The target is a Defective in cullin neddylation protein from asterids, or possibly one domain of it: MRKGNNKKGYSNPTSSSYSSASGRAVNEWEYYDQLYNTYANKSCGMIDPEGIERLCSDLQVAHTDVRILMLAWKMQAEKQGYFTLEEWRRGLKRLRADTIAKLKKALPELQQEVRRSTNILDFYTYAFKYCLTGMKKS

The starting binder is a 118-residue nanobody: QVQLVETGGGLVQAGGSLRLSCATSGFTFIFFAMGWYRQAPGKERELVASINPRGSTDYADSVKGRFTISRDNAKNTISLEMNSLKPDDTAVYYCNIISFFGRKNKNWGQGTQVTVSS

Computed backbone of the complex, before any changes:
């Protein structure tokens, strides 16, 4: 009866139970995951340092650029040099960016978000912790 | 573009001291661990001291107790205080970022020569 049980608006991806015939609910992550897989190392299943370097090249930013730390912040990524699929989905969904073009367009907006007084301390606190994870415990 | 400029090298007698300095630019210094490396003739470049963003340090066994790395986040510099120098410390000394998100920076400065005479 209903068009695939379409509850207007938002469905949470943690289950396939949301909107209806809607392979839409099943496919909400499709483009995010496709983009992830272009950078992920097939051996470990994660975006690794080589993948991050390729991502930076496609975004036309240096991987020393603070904007890459801001992306990591948006993903709540835990280990320097690596992005998991869960982290990627979380960050890129928040940025509404399922293509490189959209992600590149989102970078200026992300910079403005970090600079807001409510976020800047959280970002710096995050970035200090994140940049230690590739070394040793502090 | 990352730039690294090493200074402070020279000729010194065994047992002497030198202080090296590294000026950096082109990246957000405060977030990255930094290191001093050295390369003696015919040898591979080796990490001798490192310092993380919080100031925690680590040293190669061959220099522990004699060398002290420090950083100045206001000036974007690191330093290496070298005491009790030995002829085996003779090398060109380089600074660099330890890694950029798991990748080594392939751009090196000119380095600074340290020569320890016996």
């Amino acid at each position: 009866m209903r068009k695939g049980n379409n509850k207007k608006g938002y469905s949470n991806p943690t289950s396939s139970s949301y909107s209806s015939a809607s392979g839409r609910a099943v496919n909400e992550w499709e483009y995010y995951d496709q983009l992830y897989n272009t950078y992920a190392n097939k051996s470990c299943g994660m975006i690794d340092p080589e993948g991050i370097e390729r991502l930076c090249s496609d975004l036309q930013v240096a991987h020393t650029d603070v904007r890459i730390l801001m992306l990591a912040w948006k993903m709540q990524a835990e280990k320097q040099g690596y992005f998991t699929l869960e982290e990627w989905r979380r960050g890129l969904k928040r940025l509404r960016a399922d293509t490189i073009a959209k992600l590149k367009k989102a970078l200026p907006e992300l910079q403005q978000e970090v600079r807001r007084s409510t976020n800047i301390l959280d970002f710096y606190t995050y970035a200090f912790k994140y940049c230690l994870t590739g070394m040793k415990k502090s | 573009q990352v730039q690294l400029v090493e200074t402070g090298g020279g000729l010194v007698q065994a047992g002497g001291s030198l202080r090296l300095s590294c000026a950096t630019s082109g990246f957000t210094f405060i977030f990255f661990a930094m290191g001093w490396y050295r390369q003696a003739p015919g040898k591979e470049r080796e990490l001798v001291a490192s310092i993380n963003p919080r100031g925690s340090t680590d040293y190669a066994d061959s220099v522990k107790g004699r060398f002290t790395i420090s950083r100045d986040n206001a000036k974007n510099t690191i330093s290496l205080e070298m005491n009790s120098l030995k002829p085996d410390d003779t090398a060109v000394y380089y600074c660099n970022i330890i890694s950029f998100f798991g990748r080594k920076n392939k751009n090196w400065g000119q380095g600074t020569q340290v020569t320890v005479s016996s």

The target site combines nonpolar helical residues, including Leu69, Phe128 and Cys131, with acidic Glu53 and loops carrying His63, Thr64 and Gln80. Of the nanobody's binding loops, CDR1 sets Phe31 against the helices, CDR2 covers target Leu132, and CDR3 reaches target His63 and Gln80.

Numbering is sequential along each chain rather than by antibody convention, and residues are the binder's unless marked as the target's. The parent is the best design so far. All structures and outcomes here are computed predictions, not measurements.

## Mutant 1

What do you predict for target engagement with asparagine in place of Phe32 and phenylalanine in place of Arg54?

Result: Probably weaker engagement. In the parent, Phe32 grazes target Thr64 and Arg54 rests on target Leu132. The mutant cannot be placed reliably, so contacts offer no explanation.

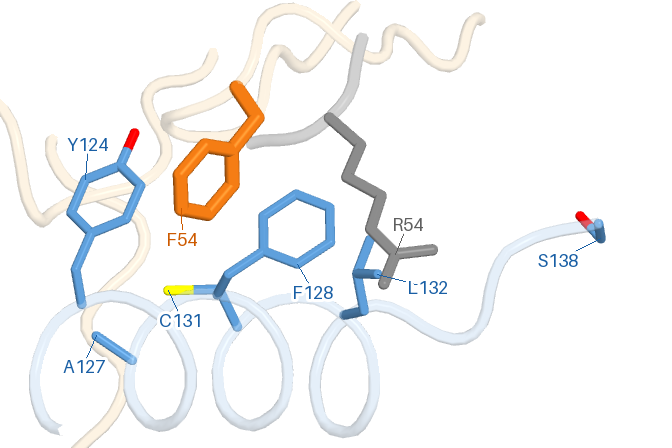
Phenylalanine in place of Arg54 near target Phe128 and Leu132, with the old side chain gray, the new orange and target residues blue. Each close-up shows one of several predicted models, with close polar atoms joined by dashes; the text follows the consensus of the predictions, so the two can differ.

## Mutant 2

Does asparagine in place of Phe32, with proline in place of Phe100, improve binding?

Result: No, the prediction is roughly neutral, and the parent stays. Asn32 hydrogen-bonds to the backbone of target Thr64. Position 100 trades target His63 and Thr64 for Leu69, Cys131 and a hydrogen bond to Gln80. Contacts lost by Ala33, Asn52 and Phe101 may offset these gains.

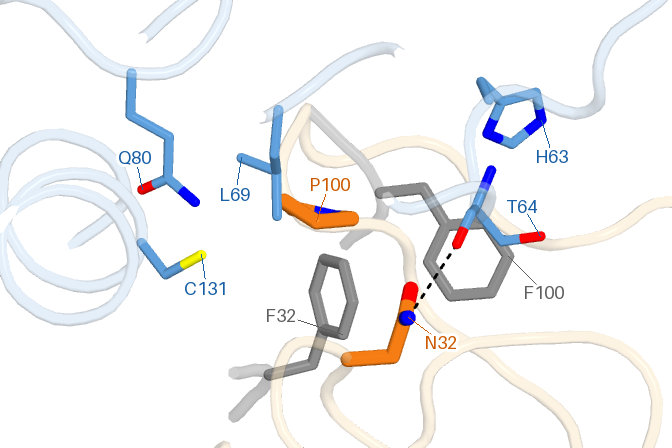
Proline in place of Phe100 and asparagine in place of Phe32, with target Thr64, Leu69 and Gln80.

## Mutant 3

What happens to affinity with tyrosine in place of Phe31 and histidine in place of Asn52?

Result: Predicted affinity falls sharply, and no dependable pose emerges. The parent's Phe31 nestles among target Val66, Leu69, Phe123, Tyr124, Ala127 and Phe128. Burying a hydroxyl there may be costly, though histidine could also disturb position 52's contact with target Leu132.

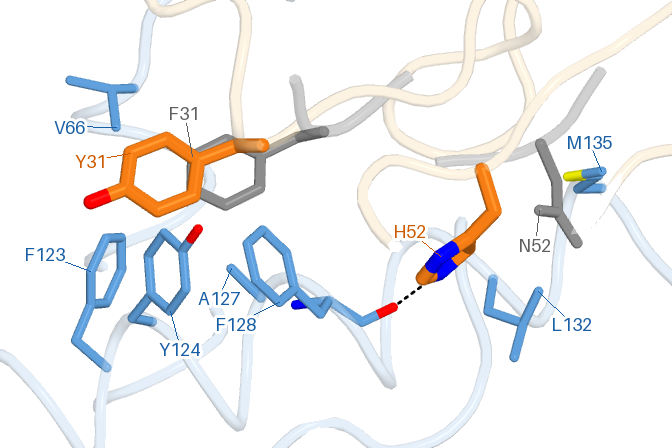
Tyrosine in place of Phe31 and histidine in place of Asn52, with target Val66, Phe123 and Leu132.

## Mutant 4

Would the binder hold more firmly with serine in place of Pro53, leucine in place of Phe100 and proline in place of Arg103?

Result: No, far less firmly, by prediction. Its placement is uncertain, but losing Pro53's packing on target Phe128 and Leu132, or Arg103's salt bridge to target Glu53, could contribute.

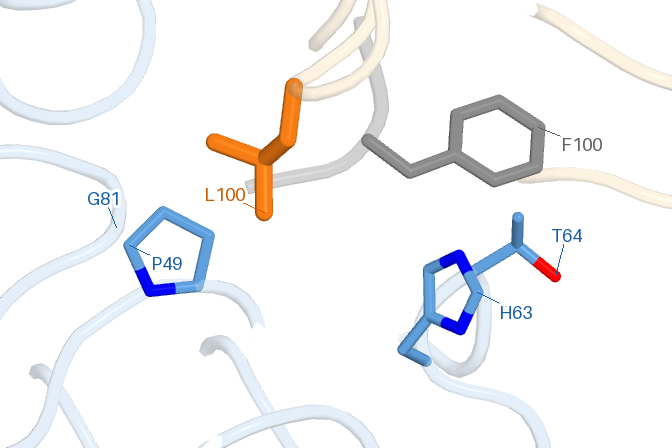
Leucine in place of Phe100, laid onto the parent's pose beside target His63 and Thr64.

## Mutant 5

Could you say whether leucine in place of both Phe27 and Phe101 favors binding?

Result: No, it is predicted to be strongly unfavorable, with no trustworthy pose. The parent's Phe27 only brushes target Thr64, whereas Phe101 lies against target Ile68, Leu69 and Tyr130, among others. That makes the Phe101 ring the likelier loss, although neither substitution is isolated.

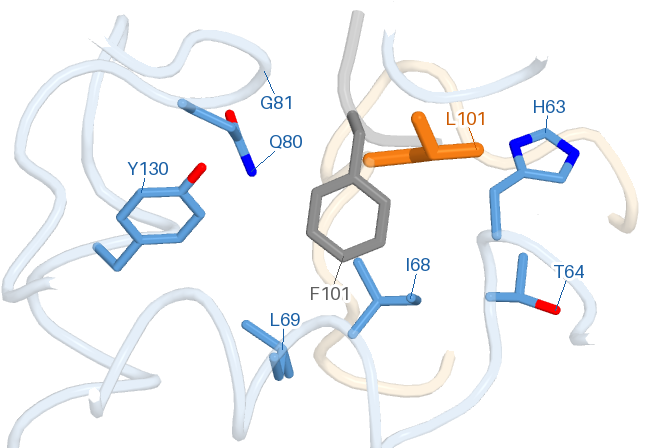
Leucine in place of Phe101, with target Ile68, Leu69 and Tyr130.

## Mutant 6

Would tryptophan in place of Phe31, with tyrosine in place of Phe100, be a gain or a loss?

Result: A large predicted loss, with the binding geometry unresolved. Both side chains grow and gain a polar group. Together with mutant 3, this suggests that the nonpolar surroundings of Phe31 tolerate such additions poorly.

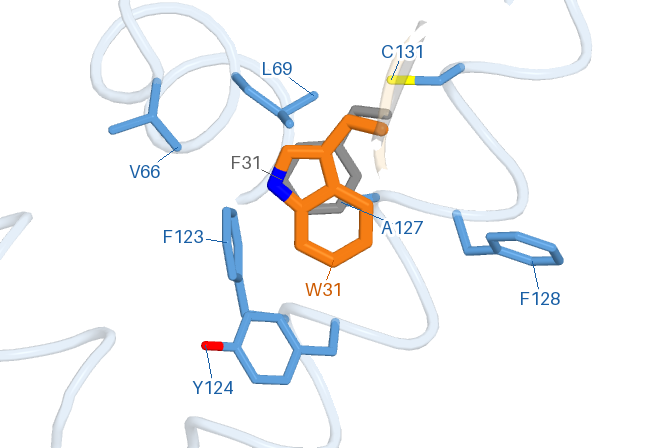
Tryptophan in place of Phe31, with target Val66, Leu69 and Phe123.

## Mutant 7

How should engagement respond to phenylalanine in place of Arg54 and proline in place of Phe100?

Result: Much stronger engagement is predicted, and this mutant becomes the parent. Phe54 keeps the contact with target Leu132 and adds target Phe128. Pro100 meets target Gln80, Tyr130 and Cys131, and bonds backbone to backbone with target Gly81. Ser99 gains hydrogen bonding to target His63, although Arg103's salt bridge goes.

Plausibly, the aromatic ring suits the nonpolar helix while proline shapes CDR3. Neither substitution brings a gain when paired with Asn32, so context appears to matter.

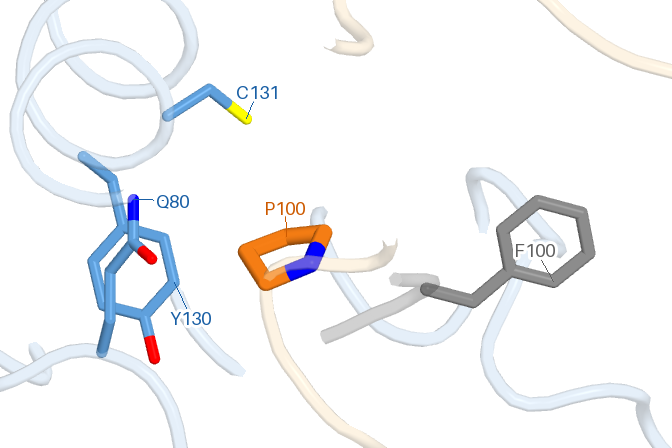
Proline in place of Phe100 near target Gln80, Tyr130 and Cys131, with the old binder laid onto the new pose.

## Mutant 8

Does binding improve with asparagine in place of Phe32, glycine in place of Ser56 and leucine in place of Arg103?

Result: No, predicted binding is much worse. Asn32 bonds to target Thr64, and Leu103 lies against target Pro49, Glu53 and His63. However, position 56 loses its faint touch on target Met135, and Pro53 leaves target Phe128. Flexible glycine may loosen CDR2.

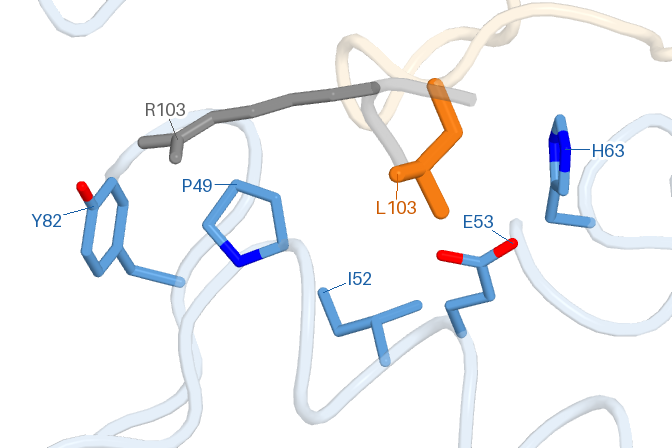
Leucine in place of Arg103, with target Pro49, Glu53 and His63.

## Mutant 9

Where does affinity go with aspartate in place of Phe27, asparagine in place of Ile97 and tyrosine in place of Pro100?

Result: Computed affinity drops steeply, and the mutant finds no convincing position. Polar asparagine may forfeit Ile97's packing against target Thr64, and tyrosine may not fit where proline meets target Tyr130 and Cys131.

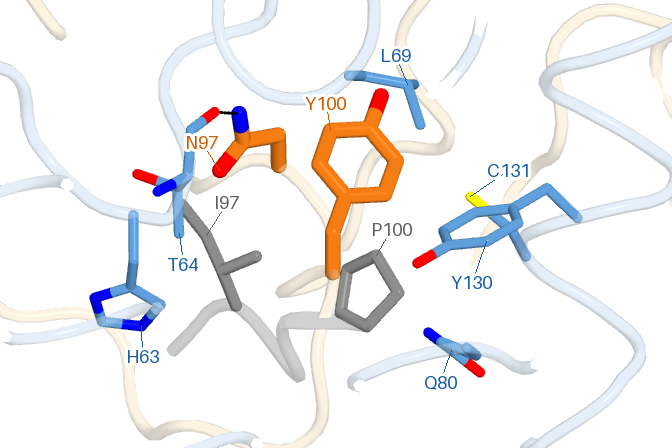
Tyrosine in place of Pro100 and asparagine in place of Ile97, with target Thr64, Gln80 and Tyr130.

## Mutant 10

Would the grip tighten with glutamate in place of Asn52, arginine in place of Lys104 and leucine in place of Asn105?

Result: No, the modelled grip is far weaker. In the parent, Asn52 contacts target Met135, Lys104 makes backbone hydrogen bonds with target Glu53 and His63, and Asn105 is peripheral. Without a reliable new pose, the cause stays open.

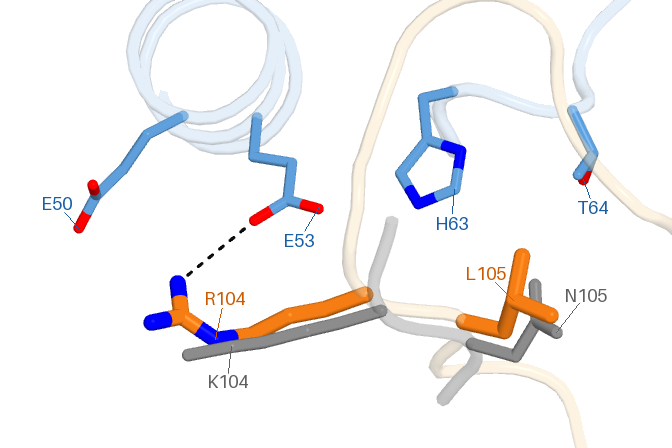
Arginine in place of Lys104 and leucine in place of Asn105, with target Glu53 and His63.

## Mutant 11

Is asparagine in place of Phe32, with glycine in place of Ser56, a favorable change?

Result: No, it is computed to be very unfavorable. Asn32 again bonds to target Thr64, but Gly56 makes no stable contact, and Phe31 and Pro53 slip off target Phe128. A drop like mutant 8's therefore does not require Leu103.

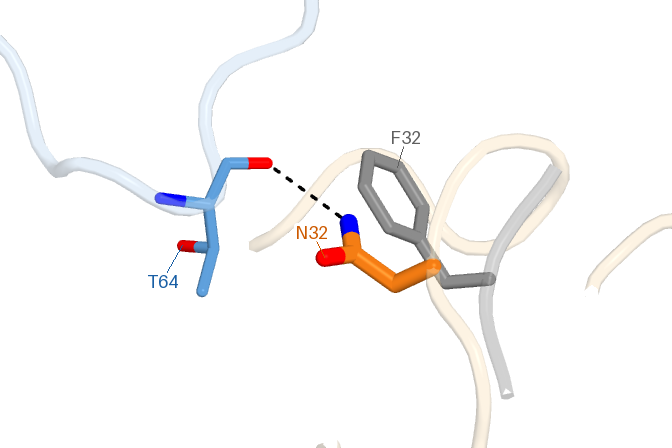
Asparagine in place of Phe32, beside target Thr64.

## Mutant 12

Does binding gain or lose from leucine in place of Ile97 and asparagine in place of Gly102?

Result: It is expected to lose heavily. Leu97 still contacts target Thr64, and Asn102 adds a hydrogen bond to target Glu53, but Arg103 loses its hold on target Pro49 and Glu53. Glycine may permit a CDR3 turn that asparagine distorts.

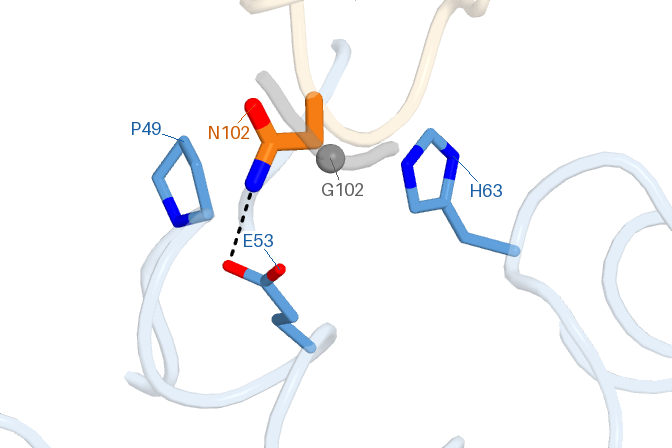
Asparagine in place of Gly102, with target Pro49, Glu53 and His63.

## Mutant 13

What follows for engagement from glutamate in place of Asn52 and tyrosine in place of Pro100?

Result: Much weaker predicted engagement, with no settled pose. Glutamate brings charge to a position facing target Met135, while tyrosine removes proline's backbone constraint near target Gln80. Either could be responsible.

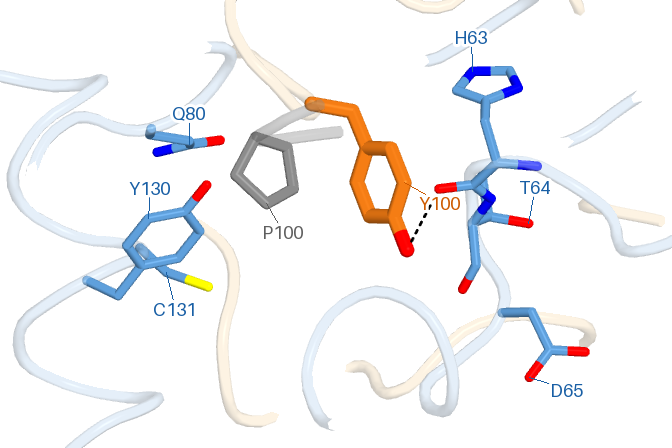
Tyrosine in place of Pro100, with target Gln80, Tyr130 and Cys131.

## Mutant 14

Do leucine in place of Pro53 and serine in place of Asp58 improve binding?

Result: No, modelled binding is far worse. Leu53 touches target Phe128 as proline does, and position 58 stays marginal, shifting from target Lys137 to Ser138. The contacts do not explain so large a drop.

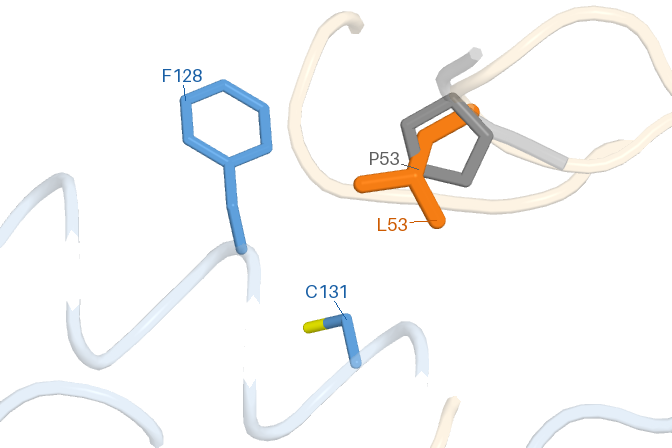
Leucine in place of Pro53, with target Phe128 and Cys131.

## Mutant 15

What happens to affinity with arginine in place of Ile30, asparagine in place of Phe32 and leucine in place of Arg103?

Result: Predicted affinity rises, and all three substitutions enter the parent. Position 30 leaves target Phe128 and only skims target Tyr124. Asn32 and Thr28 hydrogen-bond to the target backbone at Thr64 and Val66 respectively, while Leu103 covers target Pro49, Glu53 and His63.

Mutant 8 also carries Asn32 and Leu103, so the difference lies in gaining Arg30, keeping Ser56, or both.

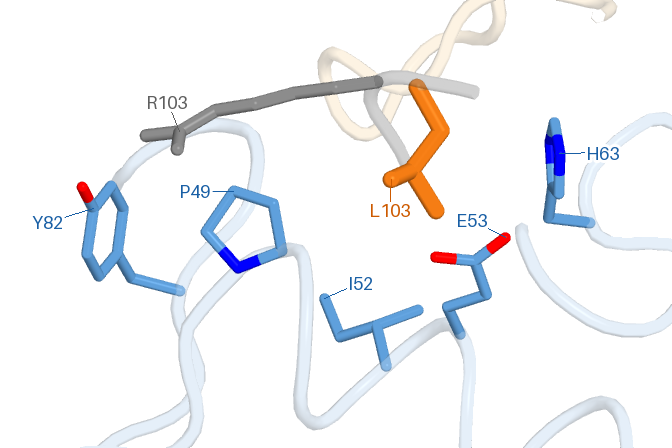
Leucine in place of Arg103, with target Pro49, Ile52, Glu53 and His63.

## Mutant 16

Would the binder hold more firmly with tyrosine in place of Phe31 and alanine in place of Ser50?

Result: No, its predicted hold is much looser. The pose shifts: Tyr31 hydrogen-bonds to target Arg115 but retains only target Val66 of its former partners, and Thr28 and Asn32 lose their hydrogen bonds. Position 50 remains marginal, which suggests that the hydroxyl is again the trouble.

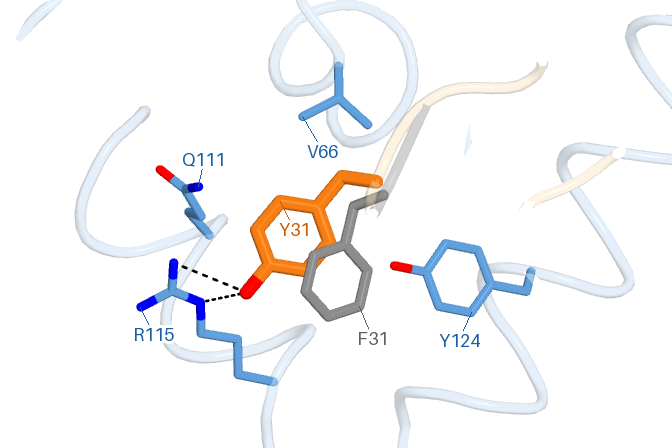
Tyrosine in place of Phe31 near target Val66 and Arg115, with the old binder laid onto the new pose.

## Mutant 17

Is it favorable to put phenylalanine in place of Asn32, isoleucine in place of Phe54 and serine in place of Asp58?

Result: No, the prediction is unfavorable. Phe32 packs against target Thr64 without asparagine's hydrogen bond, Ile54 keeps target Phe128 but misses Ala127 and Cys131, and Ser58 gives up target Lys137. Each loss may contribute.

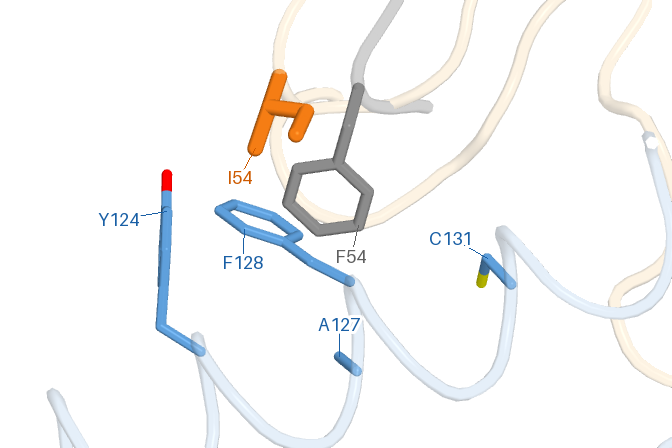
Isoleucine in place of Phe54, with target Ala127, Phe128 and Cys131.

## What the target wants

The best design is mutant 15, predicted to bind far better than the start: QVQLVETGGGLVQAGGSLRLSCATSGFTFRFNAMGWYRQAPGKERELVASINPFGSTDYADSVKGRFTISRDNAKNTISLEMNSLKPDDTAVYYCNIISPFGLKNKNWGQGTQVTVSS

It carries Arg30, Asn32, Phe54, Pro100 and Leu103, and its interface is modelled with moderate confidence.

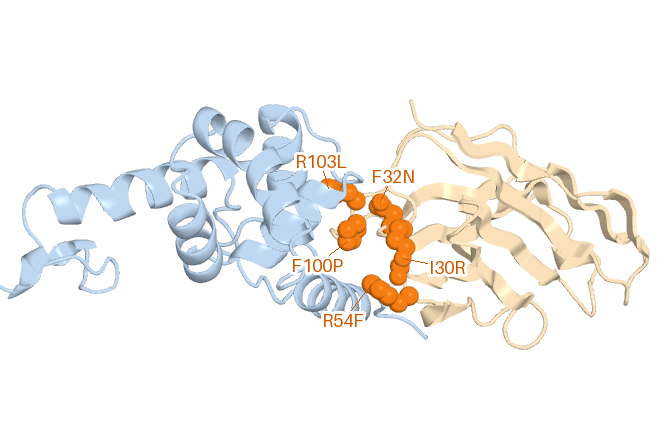
The whole final complex, with the target pale blue, the binder pale orange and side chains that differ from the start as orange spheres.

Because the substitutions come in groups, preferences at single positions are inferences. The predictions favor a nonpolar core: Phe31 against target Val66, Leu69 and Phe123, Phe101 against target Ile68, Phe83 and Tyr130, and Phe54 against target Phe128, with prolines at 53 and 100. Around that core they favor small hydrogen-bonding side chains, with Thr28 and Asn32 reaching the target backbone and Ser99 reaching target His63. Leucine can serve at 103, where the final design pairs Lys106 with target Glu53, but Asn32 and Leu103 accompany a gain only alongside Arg30 and Ser56.

The predictions disfavor larger or more polar rings at 31, tyrosine at 100, leucine at 101, glutamate at 52, glycine at 56 and asparagine at 102. A new hydrogen bond appears to be a poor trade when it displaces the contacts around it.